# Editing a helical minibinder against an HxlR-type protein

A lone tryptophan stood out among the leucines and glutamates of the target site, a mostly helical surface on an HTH hxlR-type domain-containing protein from the Terrabacteria group. Facing it was a 72-residue minibinder.

Target sequence, possibly one domain of the protein: MATKNSMFQCPVEAALSLLGGKYKCIILWHLLERTHRYSELQRVIPQATPKMLTQQLRELEESGVIQRKVYPVVPPKTEYSLTEFGLTLAPIIESMCDWGKTYMPDRILPKETSCN

Starting binder: SAEPARRLVEWLFMMLDRRDVSERRVRRLERRFRRLMQFIGNYSPEDQAEFRRYYREFERRAREVLRRLRAR

Predicted structure:
């Protein structure tokens, strides 16, 4: 749930408040496929530093888009999954993938894209 | 309310019906619908039955689409 009394002039701004961030849409793309452990997210987004990845995950959790589960084991294991609210973002994320494939195909690695 | 979920279901069917749908996308759409079904327990019994009907129909159409794609 949002902790600030944010009102938006434009519905696009409201969506951006959830999706704005260098890795947030990429995180959501992977979580749309399945629950991920923190280390799995690091592996699929190797360009993100641990600090940046952790901060983006905290912001997504604070906004109610993802949920975090900590297993009481040694060492602790943390998993992330979409909430029901977060799942409603699927059309937006899919559309971004489609747009990229259509208009920037020469900028996308063909063998390793998971957008299909 | 169940209305956001209905919108998502409508989108899932629309994506399945696209002319350019790939097998990989069909599989992905199936997974997204399955994830949605995990949340319907919070809805009324009438809404739950509605979503179960949607899911059965989606599975049927997805199988038909996959058969057509594999026959090419």

All structures and binding outcomes here were computed, and none was measured in a lab.

In the starting model, the binder's first helix laid L8 and W11 around target P91. Its second helix presented a row of arginines, several paired with acidic target residues, followed by L36 and F39 against target L87. A script chose the edits, making each variant from the best design so far, called the current lead. Edits always refer to the binder.

## 1. R28Y

Putting tyrosine in place of R28, in the second helix, was predicted to be harmful. The arginine had rested against target W29 and E33, formed a salt bridge with E94 and hydrogen-bonded to the backbone of C115. The variant could not be placed reliably, so its contacts were unknown, but a neutral ring could not have kept that salt bridge.

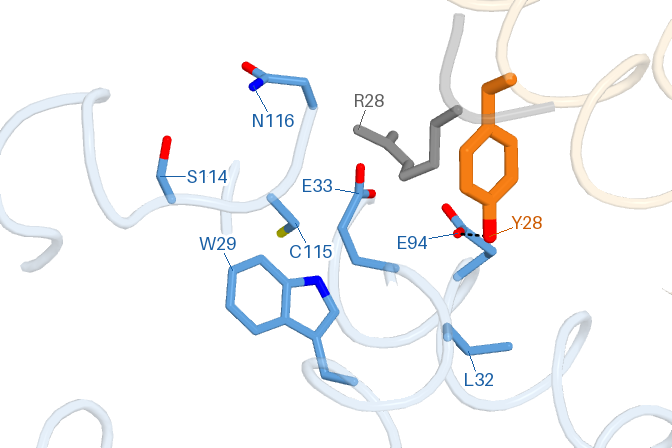
R28Y near target W29, E33, E94 and C115, with the old side chain in gray, the new one in orange and target residues in blue. The close-ups each come from a single predicted structure, whose polar contacts are dashed; the text counts only contacts that most of the models share.

## 2. W11V

Predicted affinity was lower with W11V, in the first helix. Tryptophan had spread its broad ring over target A90, P91 and E94. No trustworthy pose emerged for the variant, though a small, branched valine was probably unable to cover the same surface.

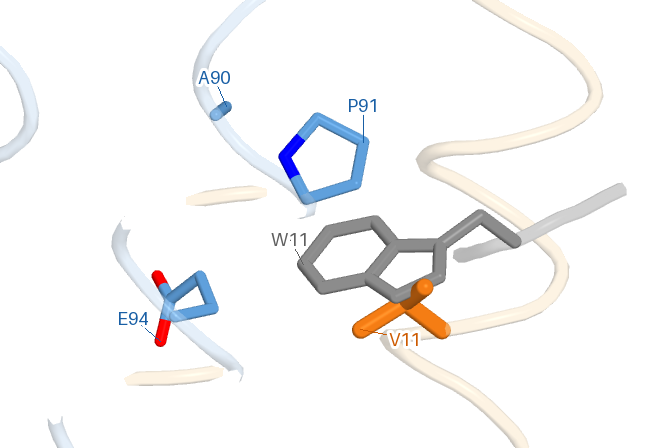
W11V beside target A90, P91 and E94.

## 3. W11Y/R28L

Together, W11Y and R28L had a negative predicted effect. Tyrosine offered a smaller ring to the patch around target P91, and leucine had no charge to pair with target E94. With the pose again uncertain, the loss could not be assigned to either edit. The starting design remained the current lead.

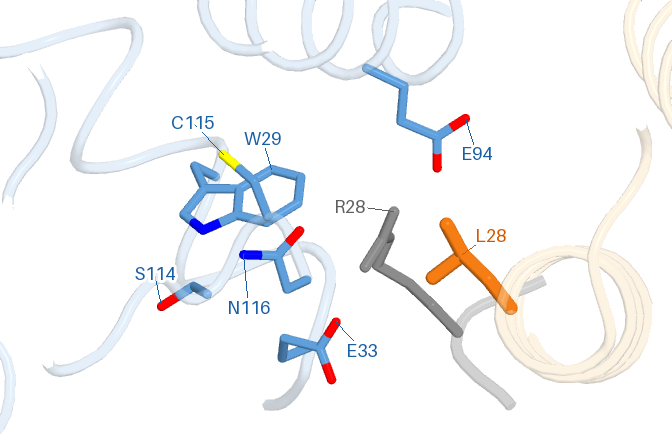
The R28L edit with target W29, E33, E94 and C115.

## 4. R24Y

R24Y, early in the second helix, was predicted to be harmless but no improvement. Arginine had leaned on N116, the last residue of the target chain. Tyrosine kept that contact and added a hydrogen bond to its backbone. Chain ends are often mobile, which may explain why the bond counted for little. The edit was not kept.

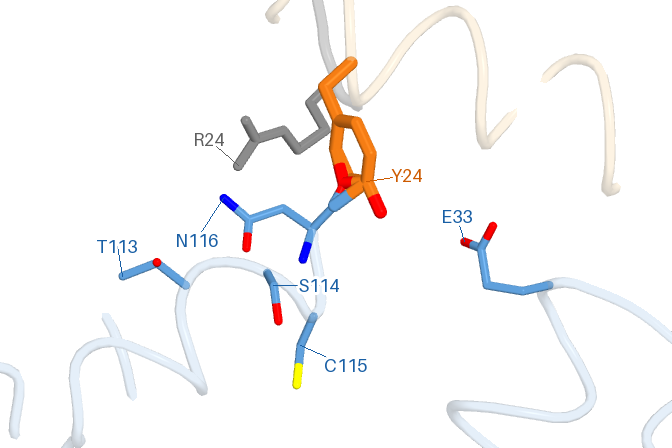
R24Y next to target E33 and the stretch from T113 to N116.

## 5. R35M

With R35M, in the second helix, the design was expected to be a much stronger binder. Arginine had hydrogen-bonded to the backbone of target L31 and lain against L87. Methionine gave up the bond and settled among target L32, L82 and L87.

A cluster of leucines offers little compensation for burying a charge, so a flexible, nonpolar side chain was probably the better match. This variant became the current lead.

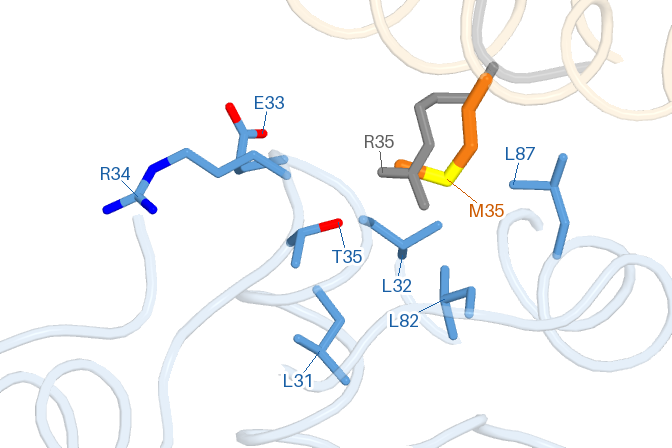
R35M among target L31, L32, L82 and L87.

## 6. M15K

The first-helix edit M15K lowered predicted affinity. Methionine had rested on target E94, whereas lysine formed a salt bridge with target D98, and binder W11 lost touch with target A90. Exposed salt bridges compete with water, and this one may not have repaid the lost methionine packing. M15 stayed.

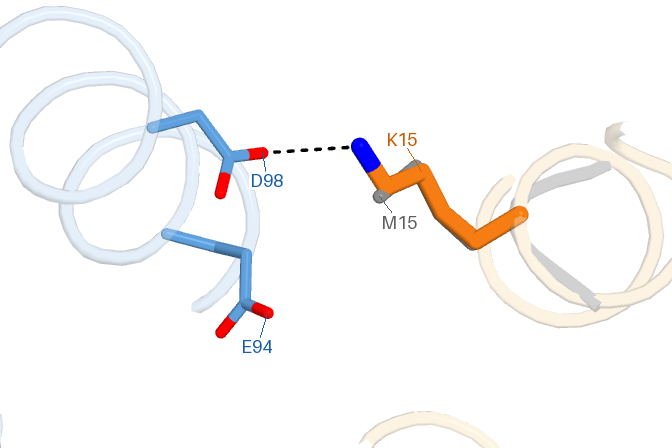
M15K with target E94 and D98.

## 7. R24K

Swapping R24 for lysine left predicted affinity about the same. In the current lead, arginine only grazed target N116, and lysine sat more snugly against it with the same charge. Closer contact with the target's tail again seemed to matter little, and the edit was dropped.

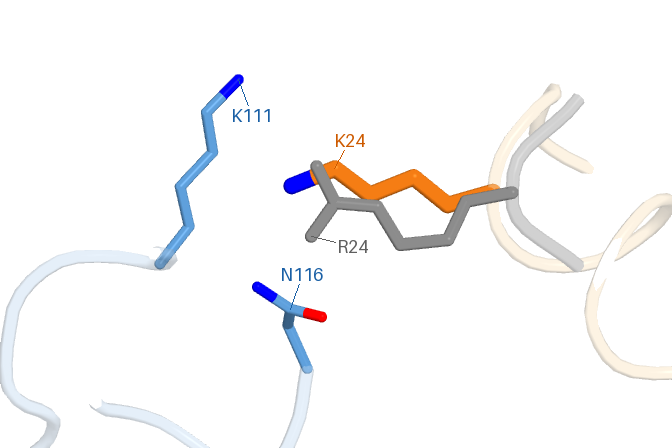
R24K near target K111 and N116.

## 8. R25N

The predicted effect of R25N, in the second helix, was negative. Arginine had formed salt bridges with target E94 and D98, despite lying near the positive K101. The short, neutral asparagine hardly reached E94.

Elsewhere, binder R18 paired with target D98 and binder R31 came against target E33, apparently without making up the difference. Length and positive charge both seemed useful here, and R25 was retained.

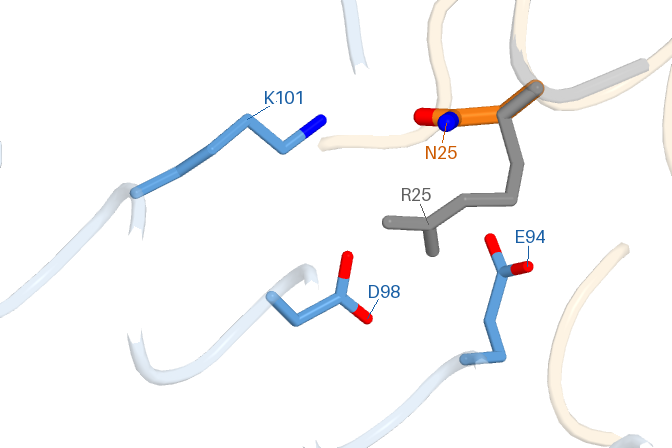
R25N facing target E94, D98 and K101.

## 9. L8M/W11Y

The first-helix pair L8M/W11Y was predicted to be very harmful. Leucine had touched target L87 and P91, while methionine touched T88 and P91. Tyrosine held on to target P91 but lost the tryptophan's reach to A90 and E94.

A new hydrogen bond from binder R32 to the backbone of target L32 did not rescue the variant. Every replacement of W11 so far had fared worse, suggesting that its large ring mattered, although L8M may have shared the blame here.

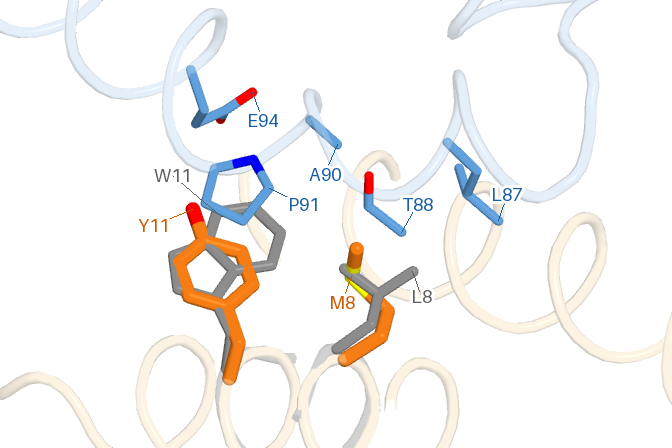
L8M/W11Y against target L87, T88, A90, P91 and E94.

## 10. F39G

Predicted affinity was far lower after F39G, near the end of the second helix. Phenylalanine had covered target T83 and E84, and glycine left only a faint contact with E84. The losses spread, as binder M35 parted from target L32 and binder L36 from target L87.

The ring may have helped seat its neighbors, and glycine's flexibility could also have loosened the helix. The current lead still carried R35M alone.

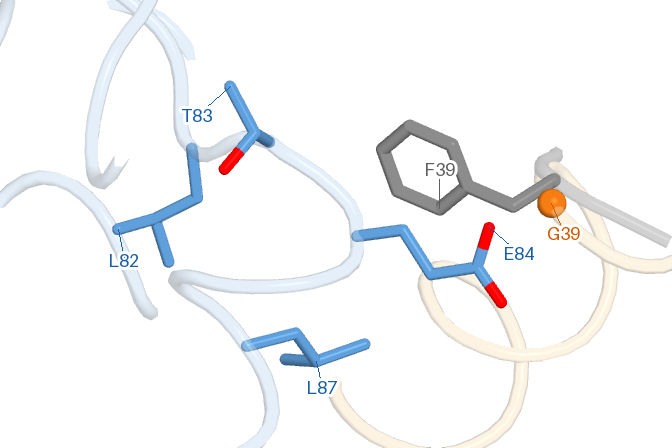
F39G beside target L82, T83, E84 and L87.

## 11. R32Y

R32Y, midway along the second helix, was predicted to be helpful. In the current lead, arginine had lain against target L32 and formed a salt bridge with E94. Tyrosine contacted target L32, A90 and E94, and hydrogen-bonded to E94. Binder R31 also gained hydrogen bonds to the backbone of target L32 and E33, while binder M35 lost contact with target L82.

Tyrosine plausibly suited this border between nonpolar and acidic surfaces, offering a ring to one and a hydroxyl to the other. R32Y/R35M became the current lead.

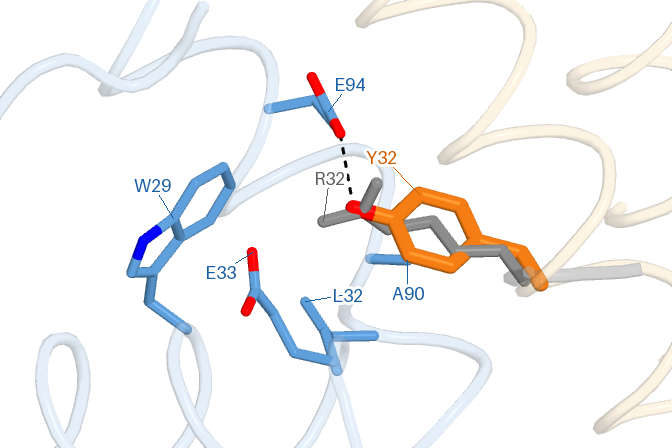
R32Y surrounded by target W29, L32, E33, A90 and E94.

## 12. R24G

Removing a side chain with R24G had a neutral predicted effect. Arginine's contact with target N116 dwindled to a light touch. Tyrosine, lysine and glycine had now all performed much like arginine, suggesting that this position contributed little. The current lead was unchanged.

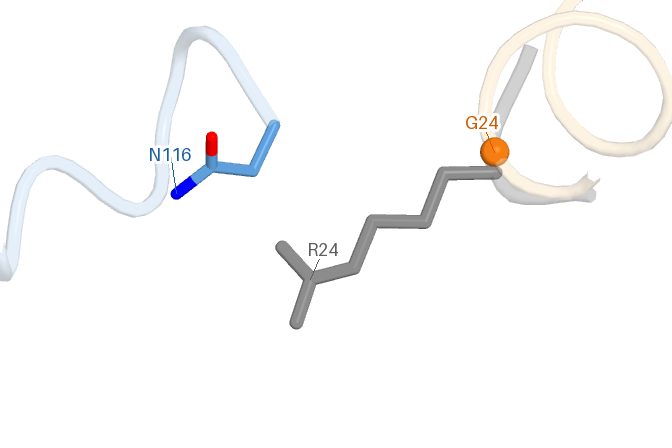
R24G next to target N116.

## 13. S1G

At the binder's N-terminus, S1G was predicted to be harmless. Neither serine nor glycine made lasting contact with the target from this loop position, consistent with the lack of any real change. The edit was not carried forward.

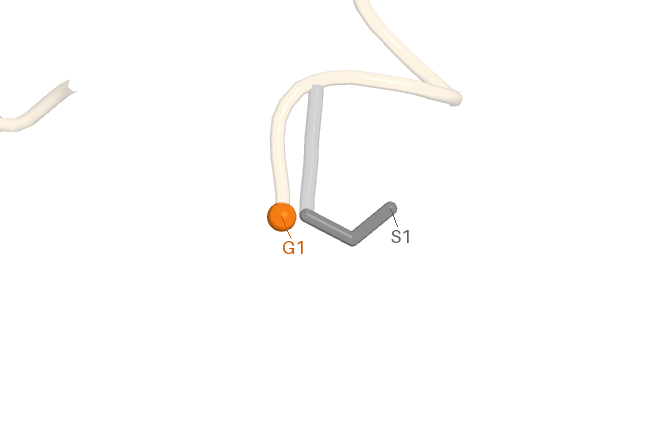
S1G, with no target residue close enough to be drawn.

## 14. M35R

The reversal M35R was expected to give a weaker binder. Methionine had nestled against target L32 and L87. Arginine kept L87 but exchanged the L32 packing for hydrogen bonds to the backbone of target L31 and L32. Meanwhile, binder R28 and R31 lost their bonds to the backbone of target C115 and L32, respectively.

Methionine had now beaten arginine both with and without binder Y32, strengthening the inference that this spot preferred nonpolar packing. M35 stayed.

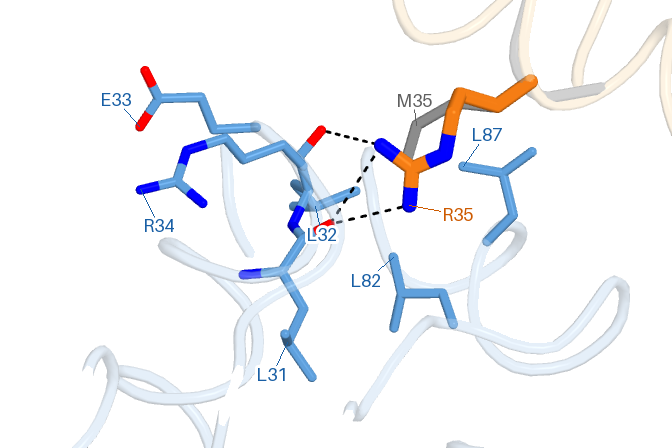
M35R among target L31, L32, L82 and L87.

## 15. R24G/R27Q

Predicted affinity barely moved with R24G/R27Q, both in the second helix. Glycine again just brushed target N116, and neither residue at position 27 engaged the target steadily. Binder R28 came near the similarly charged target K101. The two replaced arginines appeared dispensable, but the variant did not displace the current lead.

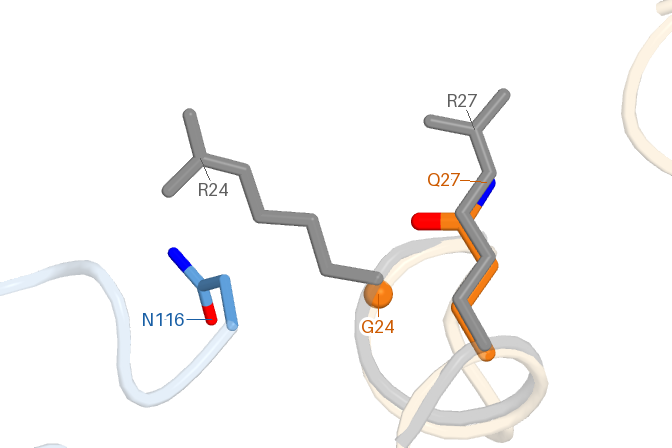
R24G/R27Q with target N116.

## 16. R7P/R19P

R7P/R19P, placing prolines in the first helix and the loop after it, had a positive predicted effect. Neither position had a stable target contact before or after, and binder W11 lost its contact with target A90, so the contacts did not explain the gain.

Proline restricts the backbone and might have altered the binder's shape or stiffness, but neither edit was tested alone. Both were kept.

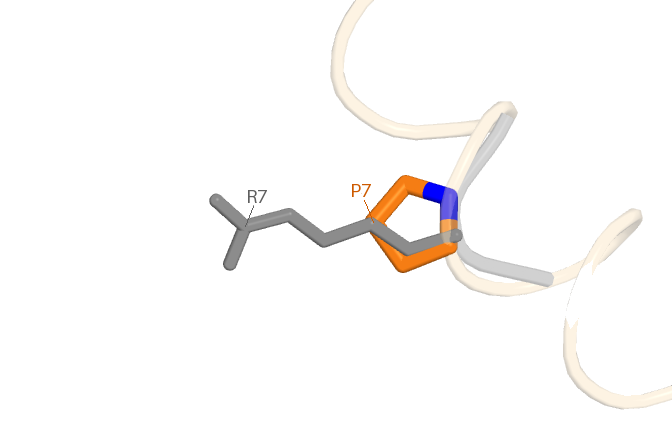
The R7P edit, with no target residue near enough to be drawn.

## The final design and what the target wants

The best design was R7P/R19P/R32Y/R35M. Its interface was modelled with confidence, and its predicted affinity was far higher than that of the start.

Final binder: SAEPARPLVEWLFMMLDRPDVSERRVRRLERYFRMLMQFIGNYSPEDQAEFRRYYREFERRAREVLRRLRAR

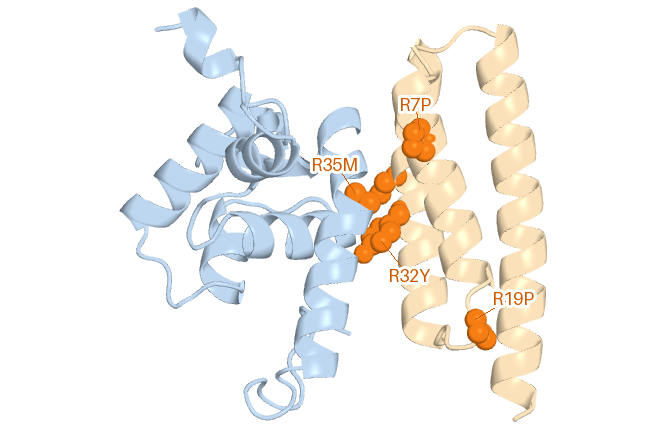
The whole final complex, with the target in pale blue, the binder in pale orange and the side chains that differ from the start as orange spheres.

The predictions favored nonpolar coverage of target L32, L87 and P91, with bulky rings alongside. On the binder, that meant methionine at 35 among the leucines, tryptophan at 11 over target P91, and phenylalanine at 39 across target T83 and E84. Binder L8 and L36 added packing on target L87, and binder Y43 hydrogen-bonded to target E84, though none of these three was tested alone.

Around target E94, the predictions favored tyrosine at binder position 32 and long, positive arginines at 25 and 28, with R25 also reaching target D98 and R28 lying against target W29. Binder positions 1, 24 and 27 tolerated the edits tried, and the prolines at 7 and 19 were favored as a pair.

The changes to avoid, by these predictions, were shrinking the binder's rings at 11 or 39, replacing its arginines at 25 or 28 with neutral residues, and trading its methionines at 15 or 35 for a positive charge, even when that offered a new salt bridge or hydrogen bond.